# Editing a nanobody against a flatworm BolA-like protein

The target is BolA-like protein 3 from Platyhelminthes, or possibly one domain of it: MFMPVFGKKPCNIALFARLLATVGETRLTKILAKTFVKARLIEVSDVSGGCGAMYKIRIESEDFGGMSVLSQHRAVKEALKSEIKDMHGLTISTKY

The starting binder is a 126-residue nanobody: QVQLQESGGGLVQAGGSLRLSCAASGNIDSILAMGWYRQAPGKERELVASIFINDITNYADSVKGRFTISRDNAKNTVYLQMNSLKPEDTAVYYCAALLATGRVRIGPSEINYQYWGQGTQVTVSS

Predicted structure:
């Protein structure tokens, strides 16, 4: 018999540890910055307590000029395609 | 945490050259960009040059053609080569680093560089 929250606790990072980006947040941010060279804002948030299972991503970039919102989201997913397969959820917000 | 150490400042005659160095240590794998800023007495701090992880560079109009920013990844050091120096270049020069935190602003306004060096004085005499 193990602790009741065992599956929830091994992935969680304590609140004061959230003063720094997670390894996953850093890795995804670097990929997006290399891909979207005209980005003004990149936000990557691990919303799964640091487990890398669920992310919210916000990008504002001139790279999106002339693109539909669907095309913008597809570009973000394509940039992250090798990373997405390890995620359970991903929310993307884009702005030209 | 990243620590930035500037060096290479000093006194030089107009028309001369200096090379500034900024050595980065600590969590250097998270660095997205490094830049040089300067502040003259009574003036606001201003961007001089920046270099991004993808080697794209930017320069203030006042230094284009005279200053060159470069990076040595083996030494985790960024350089500012300053040629054809003018008395107007007299300032304290600061190195800054932008890290891949959970939220970064890369655009020209509302810069969120998180780490700064102590500054190095550059004085250009007539």
């Amino acid at each position: 018999m193990f602790m009741p929250v065992f599956g929830k606790k091994p992935c969680n990072i304590a609140l004061f540890a959230r003063l720094l980006a997670t390894v996953g947040e850093t890795r995804l941010t670097k990929i997006l910055a290399k891909t979207f060279v005209k980005a003004r804002l990149i936000e990557v948030s691990d919303v799964s307590g640091g487990c890398g299972a669920m992310y919210k991503i916000r990008i504002e970039s001139e790279d999106f000029g002339g693109m539909s919102v669907l095309s913008q989201h597809r570009a973000v997913k394509e940039a992250l395609k090798s990373e997405i397969k390890d995620m359970h959820g991903l929310t993307i917000s884009t702005k030209y | 945490q990243v620590q930035l150490q500037e060096s290479g400042g000093g006194l030089v005659q107009a028309g001369g050259s200096l090379r500034l160095s900024c050595a980065a240590s600590g969590n250097i794998d998270s660095i997205l960009a490094m830049g040089w800023y300067r502040q003259a007495p009574g003036k606001e701090r201003e961007l001089v040059a920046s270099i991004f992880i993808n080697d794209i560079t930017n320069y203030a109009d006042s230094v284009k053609g005279r200053f060159t920013i470069s990076r040595d990844n083996a030494k985790n050091t960024v350089y500012l080569q300053m040629n054809s120096l003018k008395p107007e270049d007299t300032a304290v020069y600061y190195c800054a680093a932008l890290l891949a935190t959970g939220r970064v602003r890369i655009g020209p306004s509302e810069i969120n560089y998180q780490y700064w060096g102590q500054g190095t004085q550059v004085t250009v005499s007539s």

Residues are numbered sequentially along each chain, without an antibody scheme. None of these binders has been made or tested, so all structures and outcomes are predictions.

The site spans a target helix, from E25 to K34, a strand, from R40 to V44, and nearby loops. The nanobody's first two binding loops, CDR1 and CDR2, lie against target K30, K34 and V37. Its third, CDR3, touches the helix and pairs with the strand through backbone hydrogen bonds. Each variant is built from and compared with the best design so far, called the parent.

## CDR3 along the target strand

Problem: Binder R103 packs against target E43 and forms a salt bridge with it, while binder R105 grazes target R40 and L41. Does the variant with R103→P and R105→Q retain less predicted affinity than the parent?

Solution: Yes, it retains less. P103 still touches E43, but the salt bridge goes, along with binder G102's backbone bond to target V44 and binder A100's packing against target T26. Proline may suit strand pairing poorly, though either edit could be responsible.

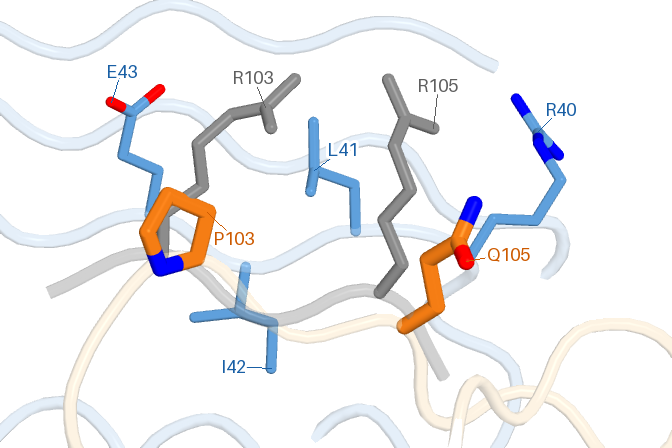
R103→P and R105→Q beside target R40 to E43, with old side chains in gray, new ones in orange and target residues in blue. Throughout, dashed lines are the polar contacts of just the one model drawn; the text counts only contacts that most of the models share.

Problem: R103→G alone removes the side chain that pairs with target E43. Is this variant predicted to be a weaker or stronger partner?

Solution: Weaker, it appears. G103 only brushes target I42 and E43, the G102 bond to V44 disappears, and binder V104 stops packing against I42. Glycine may leave this stretch too flexible, with too little surface to offer.

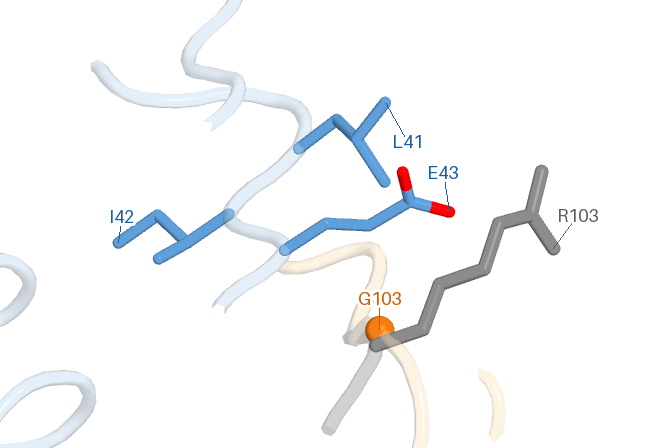
R103→G beside target L41, I42 and E43.

Problem: Binder S30 grazes target T26, and binder V104 holds target I42 through both packing and backbone bonding. Could S30→G with V104→L cost some predicted grip?

Solution: Yes, the modelled grip loosens. No reliable binding pose emerges, so contacts cannot explain the loss or separate the edits.

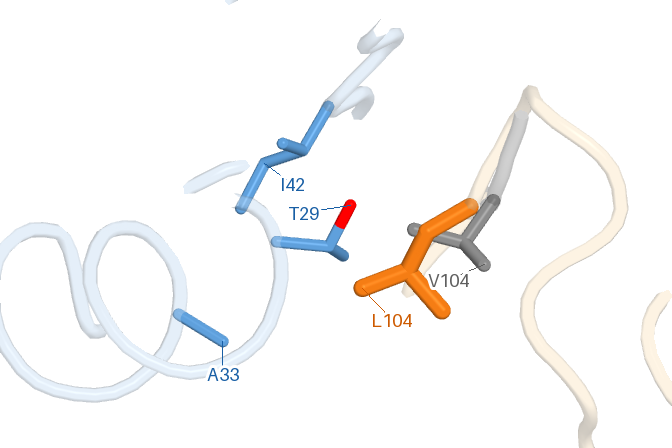
V104→L near target T29, A33 and I42.

## CDR1 on the helix

Problem: Binder D29 hydrogen-bonds through its backbone to target K30, and binder L32 packs against the same lysine. Does the variant with D29→S and L32→E retain less predicted affinity?

Solution: Yes, far less, and its placement is uncertain. Glutamate might seem a natural partner for lysine, but leucine's contact with the greasy stem of K30 may matter more. With two edits at once, that remains a guess.

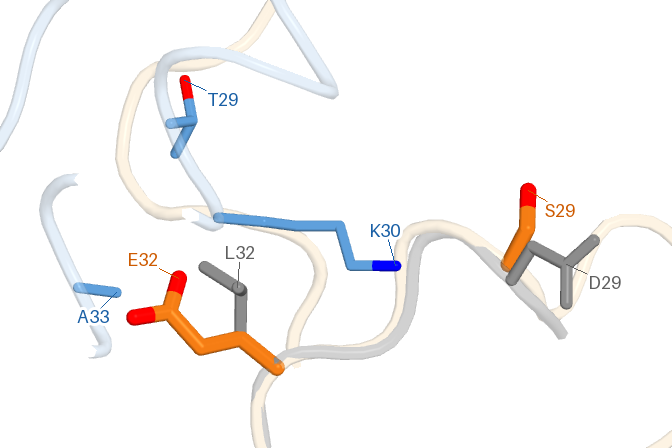
L32→E and D29→S near target T29, K30 and A33, with the variant laid onto the parent's pose.

## CDR3 between strand and helix

Problem: R103→T puts a short, neutral side chain in place of target E43's salt-bridge partner. Is the variant a weaker or stronger partner in the prediction?

Solution: Apparently neither, so the parent stays. T103 hydrogen-bonds to E43 and packs against target L41, while binder T101 meets target A21. The G102 bond and V104 packing vanish just as with glycine, so those losses alone do not explain the earlier decline. The new contacts plausibly make up for the salt bridge.

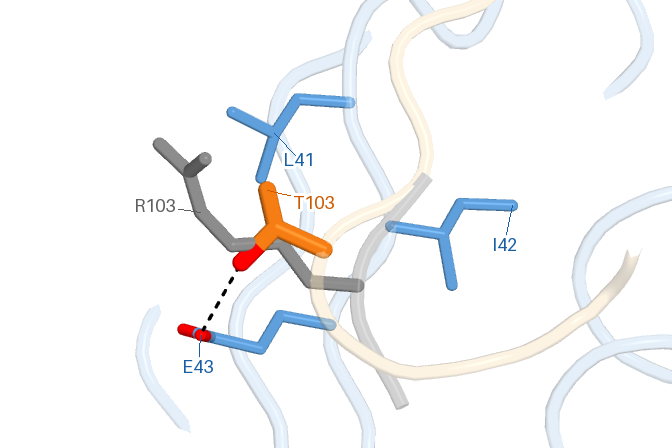
R103→T beside target L41, I42 and E43.

Problem: Binder R103 pairs with target E43, while binder I106 packs against target A39 and I42 and bonds to the backbone of R40. Could R103→Q with I106→M cost some predicted grip?

Solution: No, the modelled grip tightens, and this becomes the parent. Q103 lies against target L41 and E43, and M106 keeps isoleucine's contacts while also reaching target A33. Again T101 gains A21, while the G102 bond and V104 packing go. Methionine's reach may help fill the space between helix and strand, but neither edit can take sole credit.

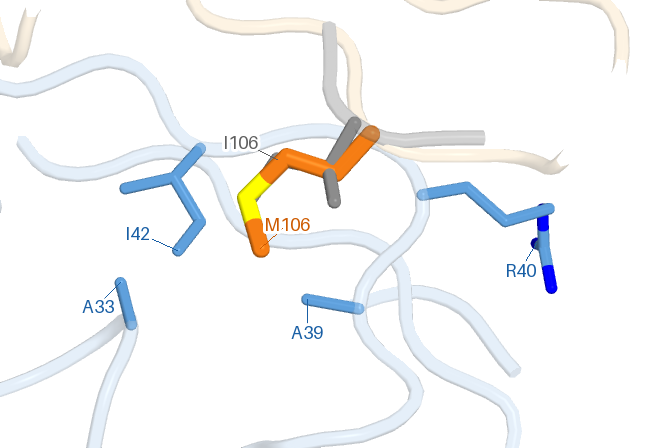
I106→M among target A33, A39, R40 and I42.

Problem: Binder G102 now only skims target A21, I42, E43 and V44. Does the G102→R variant retain less predicted affinity than its parent?

Solution: No, it is predicted to hold far more, and the edit is carried forward. R102 forms a salt bridge with target E25, packs against E25 and R18, and hydrogen-bonds to the target backbone at R18 and L20. The backbone bond to V44 returns, although binder A100 loses its bond to T26 and T101 leaves A21. Arginine's long, positive side chain probably exploits a polar patch that glycine cannot reach.

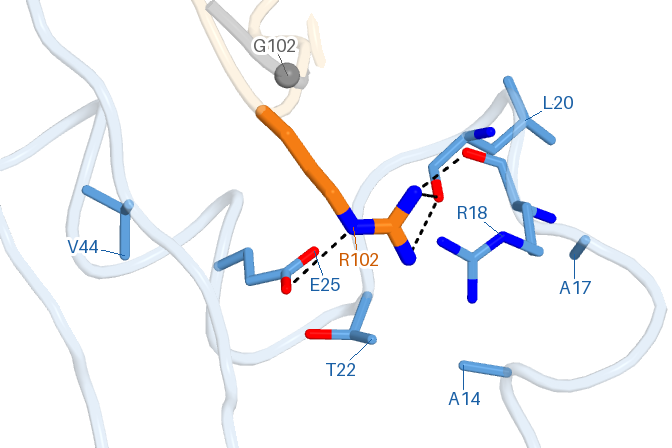
G102→R with nearby target residues, including R18, L20, E25 and V44.

## CDR2 and the helix face

Problem: Binder I56 rests on target V37, and binder A100 on target T26 and T29. Do I56→S and A100→Y make a weaker or stronger predicted partner?

Solution: Much weaker, it appears, with no dependable pose. Tyrosine may crowd the helix, serine may give up a hydrophobic contact, or both.

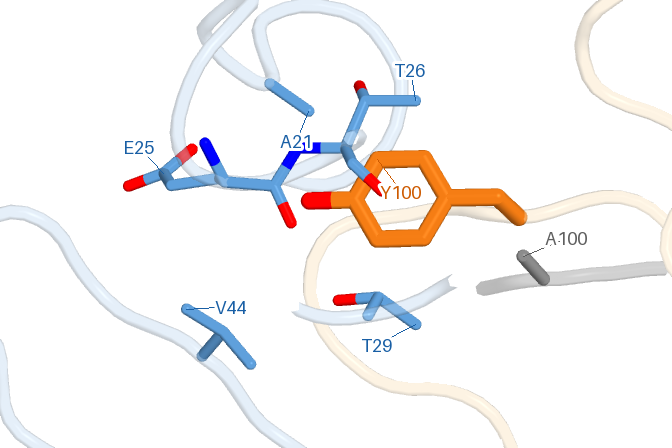
A100→Y near target A21, E25, T26, T29 and V44.

Problem: Binder N54 lightly touches target A33, K34 and V37. Could N54→W cost some predicted grip?

Solution: Yes, the modelled grip loosens sharply. W54 finds no lasting contact. Binder F52 gains target A33, but A100 loses target T29 and R102 its bond to target L20. Such distant changes suggest that the bulky ring shifts how the nanobody sits.

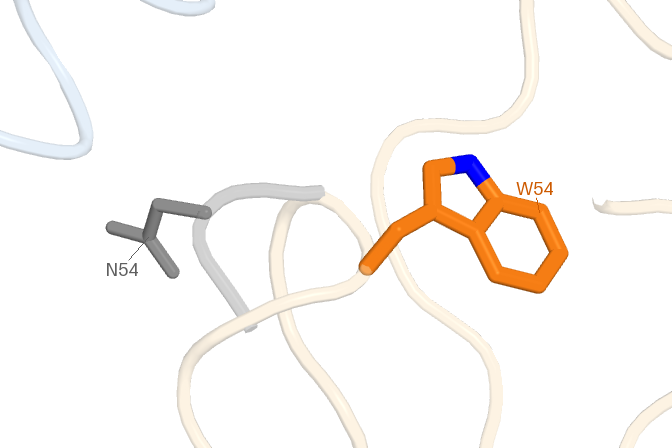
N54→W with the parent laid onto the variant's pose and no target residue close enough to draw.

## CDR3 and the patch around E25

Problem: Binder D29 bonds through its backbone to target K30, and binder R102 engages target R18, L20, E25 and V44. Does the variant with D29→L and R102→K retain less predicted affinity?

Solution: Yes, it retains less. L29 keeps the backbone bond. K102 keeps the V44 bond and packs against target A21 and E25, but lacks the salt bridge and the bonds to R18 and L20. Positive charge alone may not replace arginine's broad hydrogen-bonding tip, though D29→L could contribute.

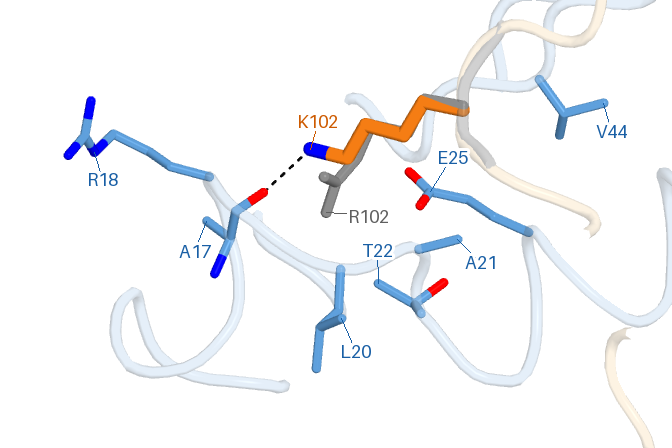
R102→K near target R18, L20, A21, E25 and V44.

Problem: R102→S shortens the side chain that reaches target R18, L20 and E25. Is this variant predicted to be a weaker or stronger partner?

Solution: Far weaker, it appears. S102 retains only the backbone bond to target V44. This single edit points to the arginine side chain as the source of the advantage at 102.

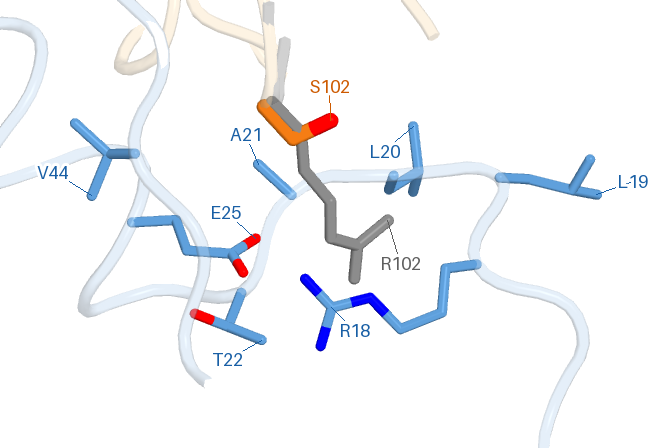
R102→S near target R18, L20, E25 and V44.

## Along the CDR3 loop

Problem: In this parent, binder G107 makes only glancing contact with target A39 and R40. Could G107→I cost some predicted grip?

Solution: Yes, the modelled grip loosens greatly. I107 packs against R40, while binder R102 loses its bond to target R18. These contacts hardly explain so large a drop. Perhaps the loop needs a backbone shape that glycine adopts easily.

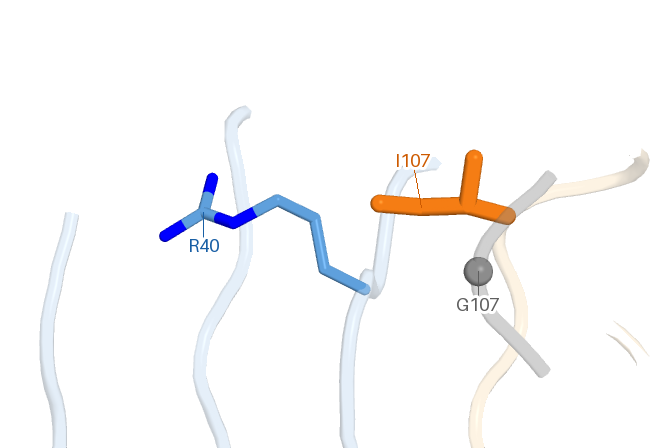
G107→I beside target R40, with the parent laid onto the variant's pose.

Problem: Binder L99 has no consistent contact with the target. Does the L99→I variant retain less predicted affinity?

Solution: No, it is predicted to hold more, and it becomes the parent. I99 makes no consistent contact either, so any explanation is indirect. Isoleucine branches close to the backbone and may steady CDR3.

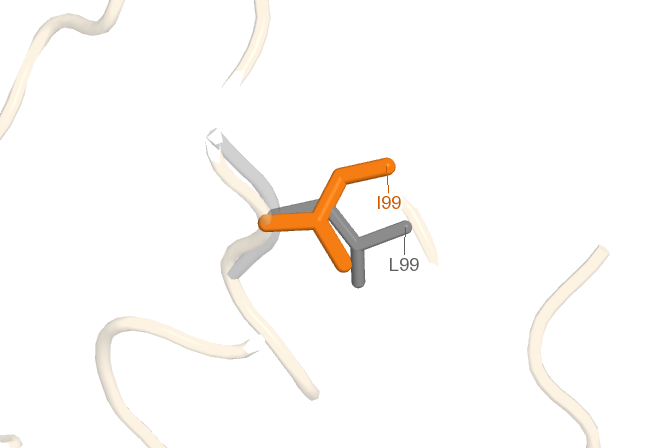
L99→I, with no target residue close enough to draw.

Problem: In the new parent, binder R102 keeps its links to target E25 and V44, though not those to R18 and L20. Binder M106 contacts target A39, R40 and I42. Do the reversions R102→G and M106→I make a weaker or stronger predicted partner?

Solution: Far weaker, it appears. Both positions keep their backbone bonds, and I106 packs against A39, R40 and I42. However, the E25 salt bridge goes, as does a backbone bond this parent makes from G107 to target R40. Losing arginine would fit the earlier results, but this variant cannot apportion the loss.

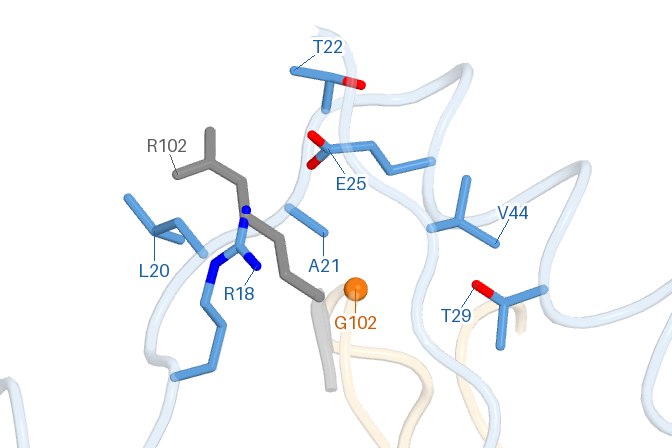
R102→G near target R18, L20, E25, T29 and V44.

Problem: Binder A100 sits against target T26 and T29, and binder V104 pairs with the backbone of target I42. Could A100→V with V104→L cost some predicted grip?

Solution: Yes, the modelled grip loosens a great deal. The same contacts persist, so they do not explain why. One or both positions may lack room for a larger side chain.

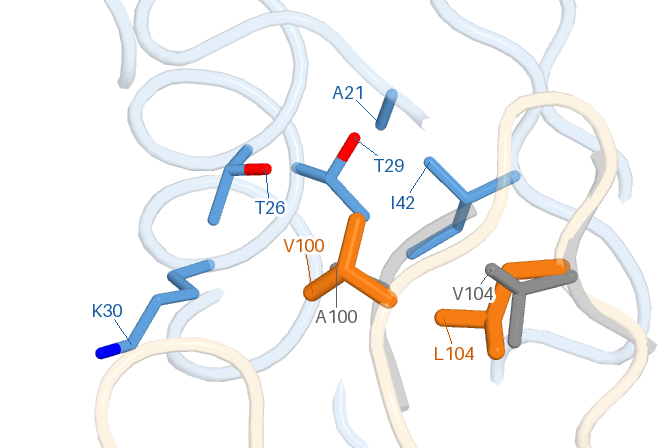
A100→V and V104→L near target A21, T26, T29, K30 and I42.

Problem: V104→G strips the side chain from the binder residue paired with target I42. Does this variant retain less predicted affinity?

Solution: Yes, far less. G104 keeps the backbone bond, but binder A100, R102 and Q103 lose their contacts with target T29, V44 and L41, respectively. Valine favors an extended backbone and probably keeps its neighbors aligned.

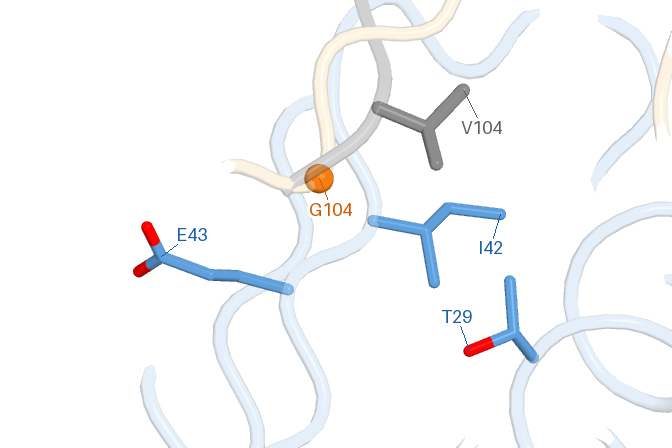
V104→G near target T29, I42 and E43.

## The whole interface

The best design carries L99→I, G102→R, R103→Q and I106→M: QVQLQESGGGLVQAGGSLRLSCAASGNIDSILAMGWYRQAPGKERELVASIFINDITNYADSVKGRFTISRDNAKNTVYLQMNSLKPEDTAVYYCAALIATRQVRMGPSEINYQYWGQGTQVTVSS

It is predicted to bind far better than the starting nanobody, and its interface is modelled with confidence.

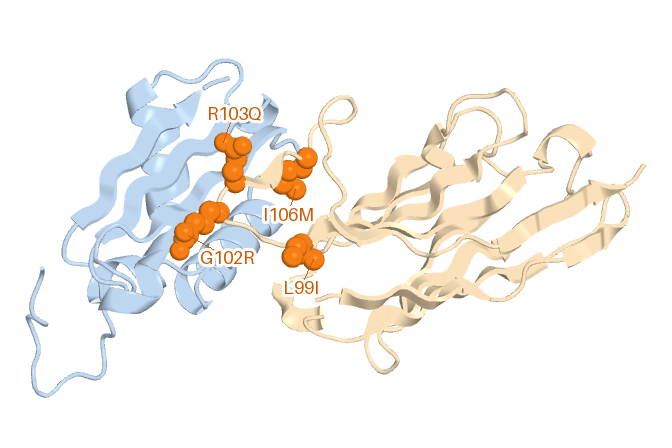
The final complex, with the target in pale blue, the binder in pale orange and side chains that differ from the start as orange spheres.

The predictions favor a CDR3 that pairs its backbone with target R40, I42 and V44, with arginine at binder position 102 reaching target E25. Position 103 seems to need no charge, as threonine or glutamine can contact target L41 and E43. Valine is favored at 104, glycine at 107 and isoleucine at 99, possibly because they shape the loop. Methionine at 106 covers target A39 and I42, though its benefit is seen only alongside Q103.

On and beside the helix, the favored design keeps a small A100 against target T26 and T29, and hydrophobic L32, I53 and I56 against target K30, K34 and V37. Binder N54 ends up hydrogen-bonding to the backbone of target A33 and packing against K34.

The predictions argue against a short side chain at 102, glycine at 103 or 104, tryptophan at 54 and isoleucine at 107. Larger residues at 100 or 104, glutamate at 32, lysine at 102 and proline at 103 also look unpromising, although each appears only in company with another edit.